A nanobody against ribosomal protein bL17

The target was bL17, a protein of the large subunit of the bacterial ribosome.

Target sequence: MRHKHGYRKLGRTSSHRAALLKNMAIAVIKYEKIETTLPKAKELRGYVEKLITKAGVGGDHAHKTVFAALQDKECTKKLVNEIAPKYVERNGGYTRIIKTRIRKGDAAPMAFLELV

The site lay across two helical stretches and the loops that follow them, offering small hydrophobic side chains, exposed backbone and several charged groups. The binder was a nanobody, a single antibody domain with three binding loops, CDR1 to CDR3.

Starting sequence: QVQLVESGGGLVQPGGSLRLSCAASGFTFSEYNMTWVRQAPGKGPEWIAVITAGGYTYRTDSTKGRFTISRDNAKNTLYLQMTSLKPEDTALYYCAKIELRDGRLRADYRGPGTQVTVSS

A model of the two together, with the target as the first chain:
Amino acid sequence: MRHKHGYRKLGRTSSHRAALLKNMAIAVIKYEKIETTLPKAKELRGYVEKLITKAGVGGDHAHKTVFAALQDKECTKKLVNEIAPKYVERNGGYTRIIKTRIRKGDAAPMAFLELV
Amino acid sequence: QVQLVESGGGLVQPGGSLRLSCAASGFTFSEYNMTWVRQAPGKGPEWIAVITAGGYTYRTDSTKGRFTISRDNAKNTLYLQMTSLKPEDTALYYCAKIELRDGRLRADYRGPGTQVTVSS
Repeated sequence: MRHKHGYRKLGRTSSHRAALLKNMAIAVIKYEKIETTLPKAKELRGYVEKLITKAGVGGDHAHKTVFAALQDKECTKKLVNEIAPKYVERNGGYTRIIKTRIRKGDAAPMAFLELV
Repeated sequence: QVQLVESGGGLVQPGGSLRLSCAASGFTFSEYNMTWVRQAPGKGPEWIAVITAGGYTYRTDSTKGRFTISRDNAKNTLYLQMTSLKPEDTALYYCAKIELRDGRLRADYRGPGTQVTVSS
């Protein structure tokens, strides 16, 4: 057994980050627009756009793949049946980032991520 | 292998209606999102509408709501109900299976298409 038990800590940190992205992606699917920090909006854009692509083929496989990621039945249904069909023949760019404000407490740059 | 055969086109007067059909074989039709694409003479392909495997539909603004996509999974058949037809609807109409190609969503139309001609 190697001393890199701390390597497992990094993996758990990655799992915590994955859970945060999942929850924000659920919010984007549900409300089609959220406000977050600019760095988080950029990371979330990639995550959401990959899900839209996987959802757009349709059928049971798309449902299973999206549900495995989101673990939310209603958001999975919405993404597969309502959102993804809009983006057939589109070469990416399913979302946009709109800079909004500087948050006072920590001066964080804020942005909307919204579905196009 | 995937086969898609369109039918139901023809010559029709402005304001008329047509129902296009697409017979599908060589894949599990009920498991795929399907679409209609049209191509007018001298123009590129124009995407019209999508129907999901579960029967949810989306249509583009290009037809102003005059066209309705539907499917019958028991018959492996896709439909396009066209109403209030106009001369600008004159085109070759193709059905297509939506697939993932090189990480992108693409309409894979393989049939001969069915000609719709709207003229006085």

All structures and outcomes described here were computed rather than measured. Residues are numbered sequentially along each chain, not by an antibody convention.

At the start, CDR1 lay against target residues Gly56 to Asp60, CDR2 against the stretch from Asn81 to Val88, and CDR3 reached from Thr53 across to Glu89. Each trial made one mutation in the current lead, the best binder design up to that point, and was compared with it.

The first trial was Y58H in CDR2, where the tyrosine rested on target Pro85 and Lys86. The model indicated that the interface was about as strong as before, and the starting design remained the current lead. Histidine kept those partners, added target Glu82 and hydrogen-bonded to the backbone of Asn81, but the additions brought no clear advantage.

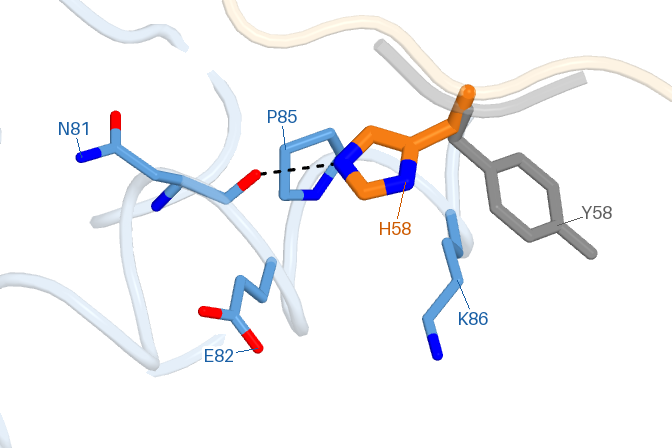
Y58H beside target Asn81, Glu82, Pro85 and Lys86, with the old side chain gray, the new one orange and target residues blue. These views use one predicted model apiece and draw its polar contacts as dashes; the description keeps to bonds found in a majority of the models.

L100F altered a CDR3 leucine that only grazed target Thr53 and Val57. The result was predicted to be a poorer binder than the current lead and was set aside. Phenylalanine settled against Thr53, while binder Val50 lost contact with target Val88. A bulky ring here may have disturbed the fit elsewhere.

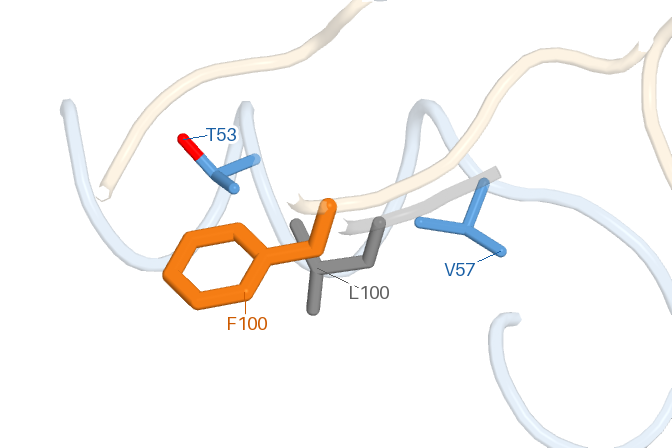
L100F near target Thr53 and Val57.

E31R reversed a charge in CDR1, where the glutamate hydrogen-bonded to the backbone of target Asp60 and, through its own backbone, to that of Gly59. The model estimated that the mutation diminished binding, and it was dropped. Arginine made neither bond and merely brushed target Val57 to Gly59. Those bonds apparently mattered more than any attraction to the nearby aspartate.

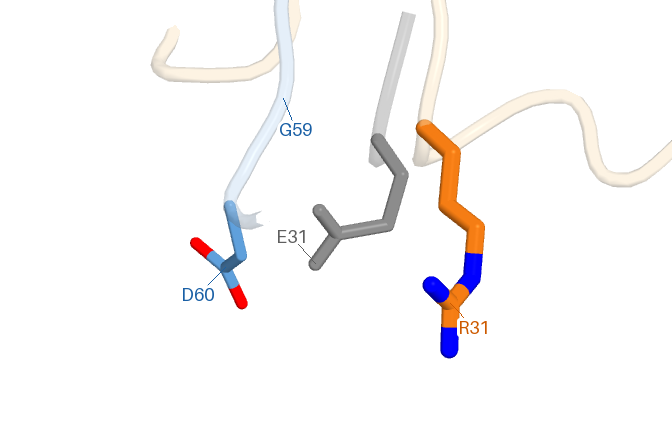
E31R beside target Gly59 and Asp60.

Y32L replaced the neighbouring tyrosine, which lay against target Val57. Predicted affinity stayed about the same, and the tyrosine was kept. Leucine scarcely reached target Val57 and Gly58, while binder Arg106 gained a hydrogen bond to the backbone of target Arg90. Either the ring contributed little or the new bond offset its loss.

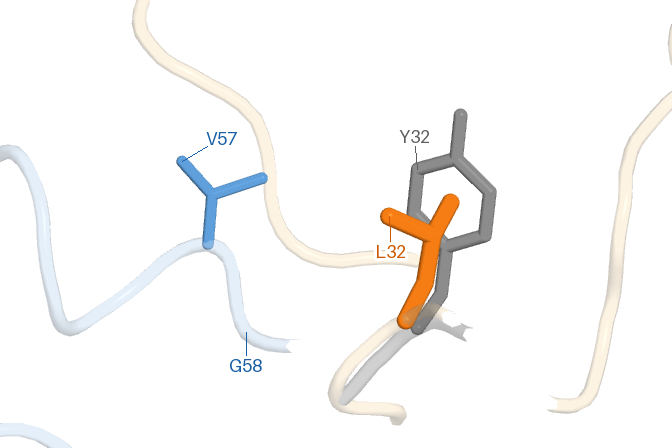
Y32L near target Val57 and Gly58.

I98V shortened a CDR3 isoleucine that touched target Val88. According to the model, this strengthened the interface, and the variant became the current lead. Valine still met Val88, although binder Val50 no longer did. Binder Trp47 and Thr52 now reached target Lys86 and Pro85 respectively, and binder Arg106 bonded to the backbone of target Arg90. Removing a methyl group may have let the surfaces settle together more comfortably.

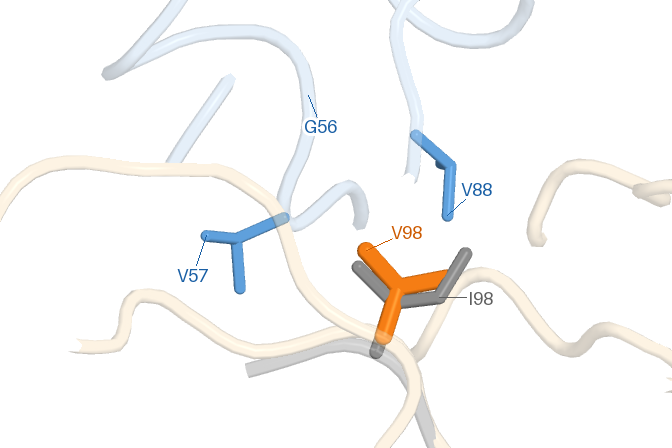
I98V among target Gly56, Val57 and Val88.

R106V removed a CDR3 arginine that lay along target Glu89 and hydrogen-bonded to Asn91 and the backbone of Arg90. A poorer binder was predicted, so arginine stayed. Valine made only glancing contact with target Val88 and Glu89. This polar loop probably suited a long side chain able to donate hydrogen bonds and complement the glutamate's charge.

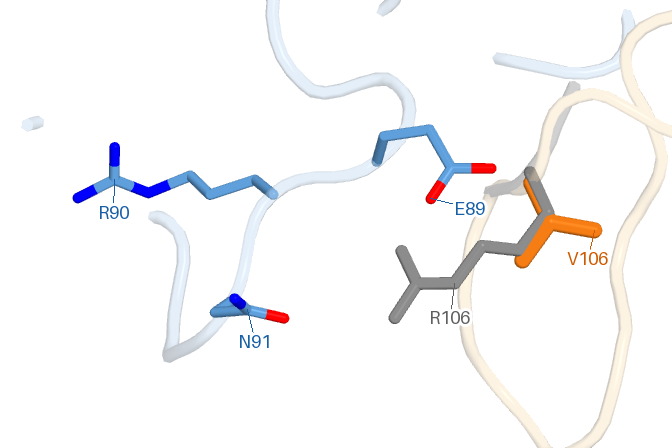
R106V beside target Glu89, Arg90 and Asn91.

L105I changed a CDR3 leucine that sat on target Gly56 and paired backbone to backbone with Glu89. Binding was estimated to fall, and the mutation was not kept. Isoleucine preserved both interactions and added target Ile52, Thr53 and Val88, but binder Tyr32 and Trp47 parted from target Val57 and Lys86 respectively. Branching next to the backbone may have shifted the way this particular design sat.

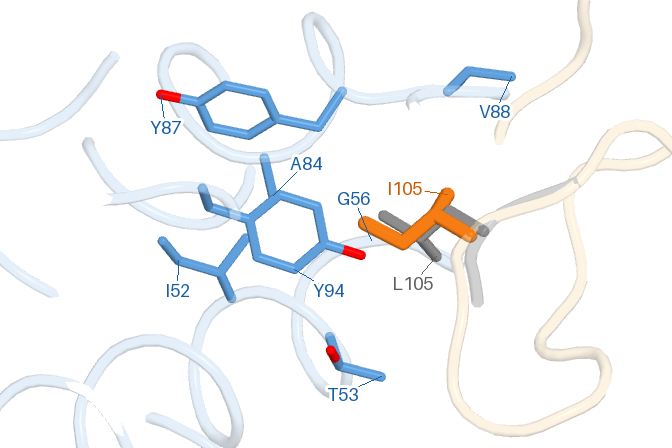
L105I among target Ile52, Thr53, Gly56, Tyr87, Val88 and Tyr94.

Y58H was then tried with I98V in place, where the tyrosine touched only target Lys86. It raised predicted affinity and was carried forward. Histidine again bonded to the backbone of target Asn81 and met Glu82, Pro85 and Lys86. Farther away, binder Arg104 gained a bond to the backbone of target Gly92 and contact with Tyr94, and binder Leu105 reached target Tyr87. Since histidine's own contacts matched those of the first trial, its benefit seemed to depend on the setting provided by binder Val98.

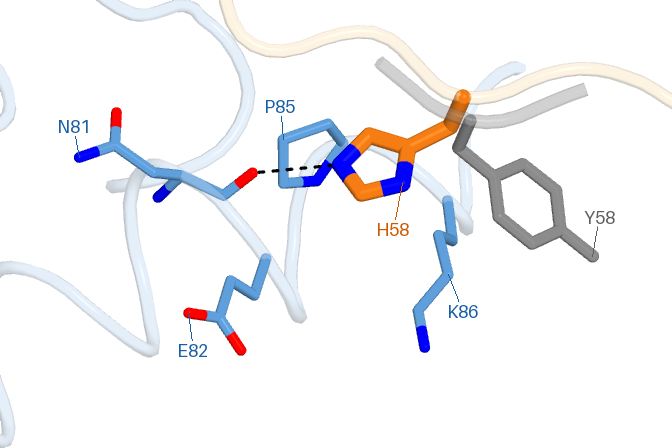
Y58H beside target Asn81, Glu82, Pro85 and Lys86.

L105M replaced a leucine that now touched target Thr53, Gly56 and Tyr87, with its backbone bonded to Glu89 and Tyr94. The model reported a weaker interface, and leucine was retained. Methionine reached target Ile52, Ala84 and Tyr94 but gave up Thr53 and the hydrogen bond to Tyr94. A flexible, unbranched chain may have anchored the loop less well.

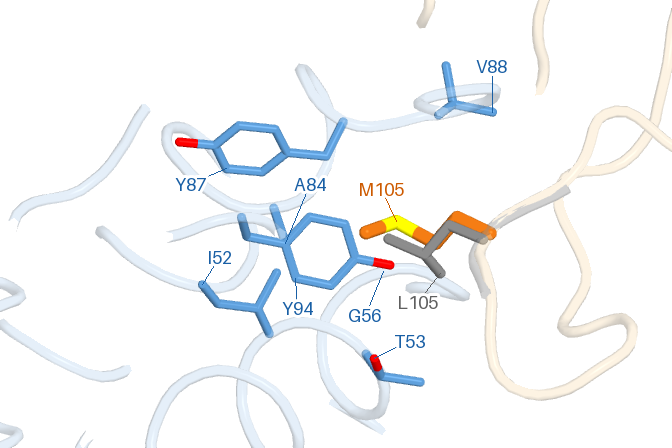
L105M among target Ile52, Thr53, Gly56, Ala84, Tyr87 and Tyr94.

A107H enlarged a CDR3 alanine that rested on target Glu89 and bonded to it through its own backbone. The variant was expected to be a far poorer binder than the current lead and was discarded. Histidine touched target Val88 and Glu89 and bonded to the Val88 backbone, but the bond to Glu89 vanished, and binder His58 lost target Asn81 and Glu82. There was probably too little room for a ring.

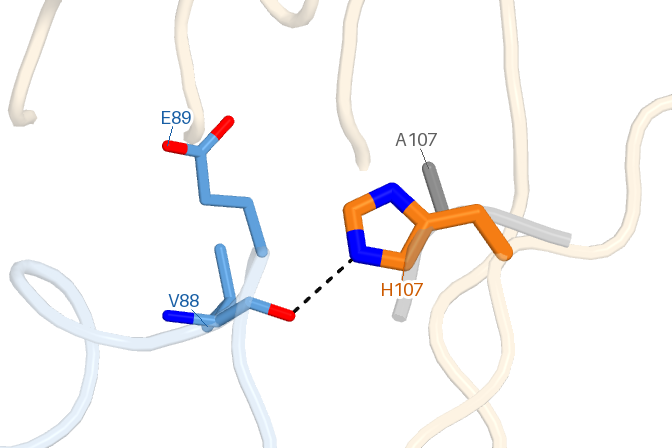
A107H beside target Val88 and Glu89.

N33H changed a CDR1 asparagine that lay against target Val57 and hydrogen-bonded to the backbones of Gly56 and Val57. The model estimated that binding dropped sharply, and asparagine stayed. Histidine touched target Gly56 to Gly58 and exchanged those bonds for one to the Val80 backbone, while binder Glu31 lost its bond to target Asp60. The rigid ring may have displaced CDR1.

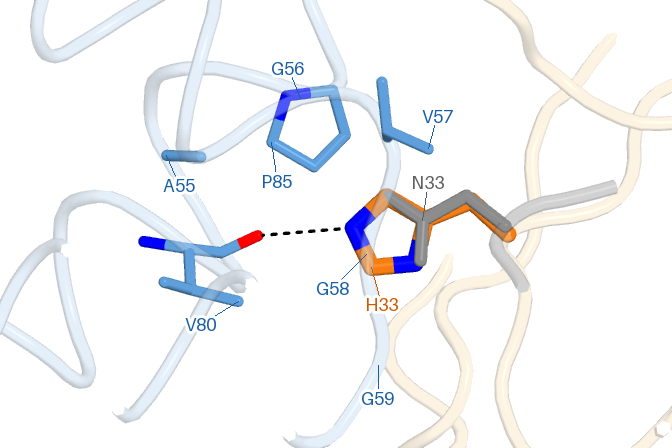
N33H near target Gly56, Val57, Gly58 and Val80.

H58D replaced the histidine that bonded to the backbone of target Asn81 and lay against Glu82, Pro85 and Lys86. It lowered predicted affinity greatly and was rejected. Aspartate retained only a faint contact with Lys86. It was probably too small to cover this patch of helix, and its charge may have been repelled by Glu82.

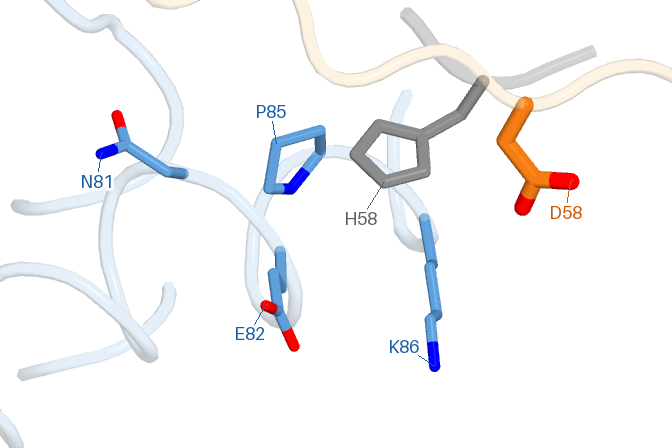
H58D beside target Asn81, Glu82, Pro85 and Lys86.

N33W returned to the asparagine that bonded to target Gly56 and Val57. In the model the interface weakened, and the current lead stood. Tryptophan spread over target Ala55, Gly56, Val80, Ala84, Pro85 and Val88 without hydrogen bonding, and binder Thr52 and Leu105 lost target Asn81 and Tyr87 respectively. A ring again seemed awkward here, though broad hydrophobic contact may have made this one less costly than histidine.

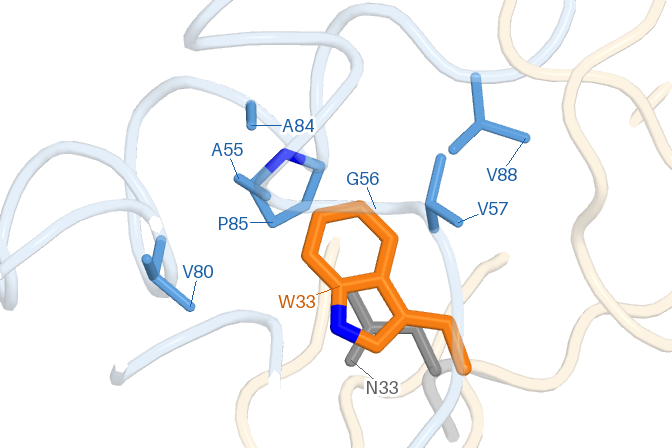
N33W among target Ala55, Gly56, Val80, Ala84, Pro85 and Val88.

N33M put methionine in place of the same asparagine, the partner of target Gly56 and Val57. The variant was predicted to be on par with the current lead and was not adopted. Methionine touched target Gly56 and Pro85 without either hydrogen bond, while binder Thr52 gained one to target Asn81. The asparagine's bonds thus appeared replaceable, which pointed to shape or rigidity as the difficulty with the rings.

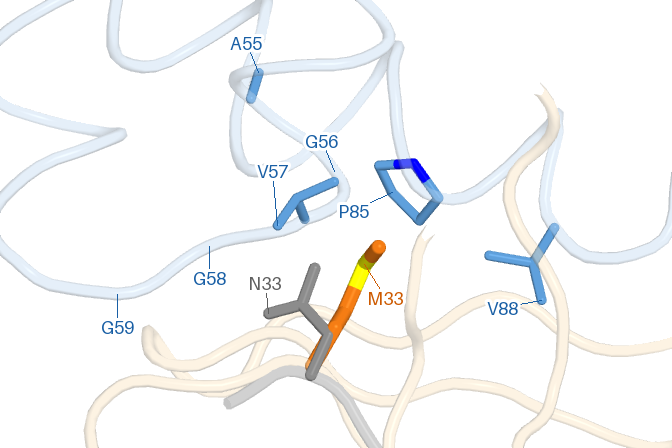
N33M near target Gly56, Val57 and Pro85.

L105I was repeated with Y58H in place, where the leucine touched target Thr53, Gly56 and Tyr87 and bonded to Glu89 and Tyr94. Estimated binding hardly changed, and leucine stayed. Isoleucine preserved all these interactions and added packing against target Ile52, Val88 and Tyr94. This time binder Tyr32 kept its contact with target Val57, which may partly explain why the mutation was tolerated.

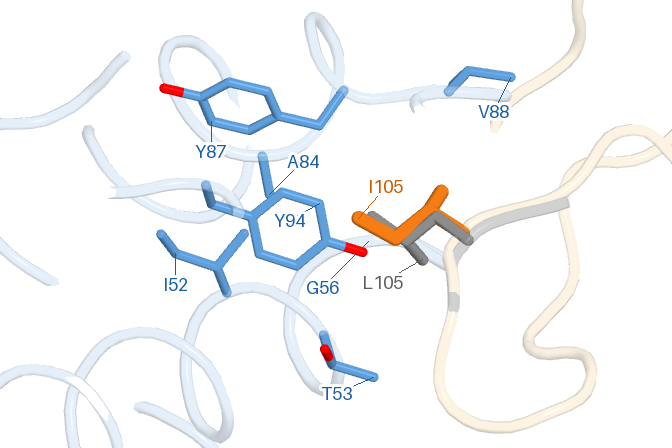
L105I among target Ile52, Thr53, Gly56, Tyr87, Val88 and Tyr94.

L105V shortened the same leucine in its seat among target Thr53, Gly56 and Tyr87. Computed affinity fell steeply, and the mutation was dropped. Valine gained target Val88 but lost Tyr87 and the bond to Tyr94, and CDR1 lost hydrogen bonds to target Val57 and Asp60. Since isoleucine had been tolerated in the same design, insufficient reach was a likelier cause than branching alone.

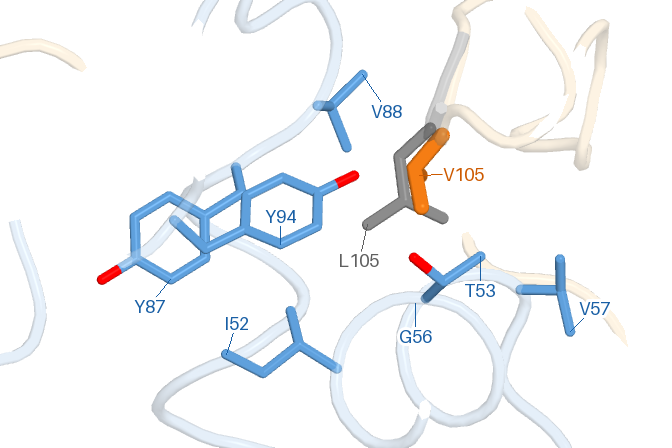
L105V among target Thr53, Gly56, Tyr87, Val88 and Tyr94.

L100P replaced a CDR3 leucine that by then rested on target Thr53. The model indicated a stronger interface, and this variant became the current lead. Proline lay against target Val57 instead, the backbone of binder Gly103 bonded to target Thr53, and binder Thr35 and Leu105 both reached target Val88. Proline restricts backbone motion and, being more compact than leucine or phenylalanine, may have held the loop in a closer-fitting shape.

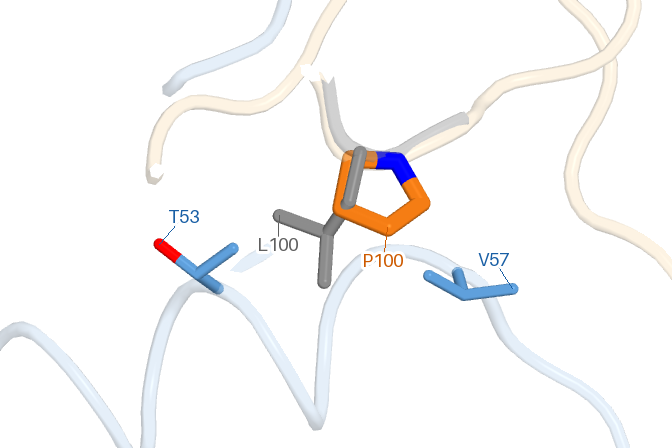
L100P near target Thr53 and Val57.

Y32F removed the hydroxyl from the CDR1 tyrosine lying on target Val57. It left predicted affinity about where it was and was not carried forward. Phenylalanine made the same contact, suggesting that the hydroxyl contributed little.

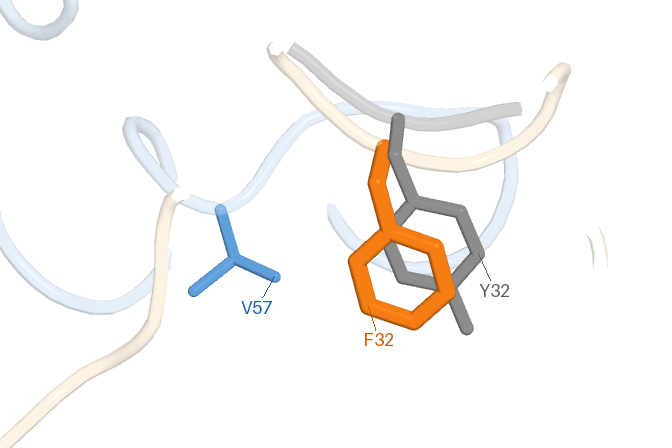
Y32F beside target Val57.

Y56L changed a CDR2 tyrosine that leaned on target Asn81. The model estimated no appreciable change in binding, and the current lead was kept. Leucine met the same residue, so the contact did not seem to require an aromatic ring.

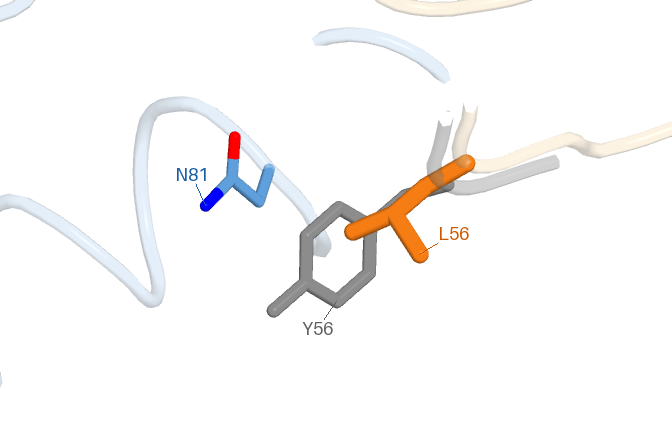
Y56L beside target Asn81.

The best design overall carried I98V, Y58H and L100P. It was predicted to bind far better than the starting nanobody, and its interface was modelled with confidence.

Final sequence: QVQLVESGGGLVQPGGSLRLSCAASGFTFSEYNMTWVRQAPGKGPEWIAVITAGGYTHRTDSTKGRFTISRDNAKNTLYLQMTSLKPEDTALYYCAKVEPRDGRLRADYRGPGTQVTVSS

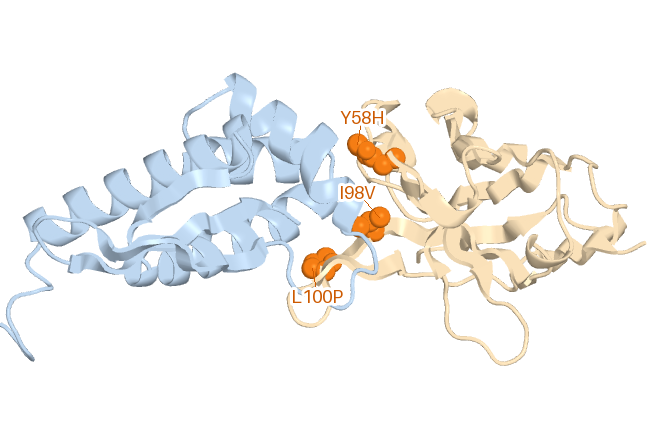
The whole final complex, with the target pale blue, the binder pale orange and the side chains changed by Y58H, I98V and L100P as orange spheres.

The predictions favored a binder that combined close-fitting side chains with hydrogen bonds to the target's backbone. In CDR3, Leu105 sat among target Thr53, Gly56, Tyr87 and Val88, while the binder's long, positive Arg106 and small Ala107 engaged the loop around target Glu89. Compact residues were preferred at binder positions 98 and 100, with valine against target Val88 and proline against target Val57. In CDR2, His58 suited the target helix from Asn81 to Lys86 once I98V was present. In CDR1, Glu31 and Asn33 bonded to the target's glycine-rich stretch, although methionine served about as well at position 33. Binder positions 32 and 56 tolerated the hydrophobic replacements tried.

The predictions disfavored aromatic rings at binder positions 33, 100 and 107, arginine at 31, aspartate at 58, valine at 105 or 106, and methionine at 105, where isoleucine was at best neutral. Several of these mutations widened their own contact with the target while other parts of the binder lost theirs, so a larger local footprint was by itself a poor guide to predicted binding.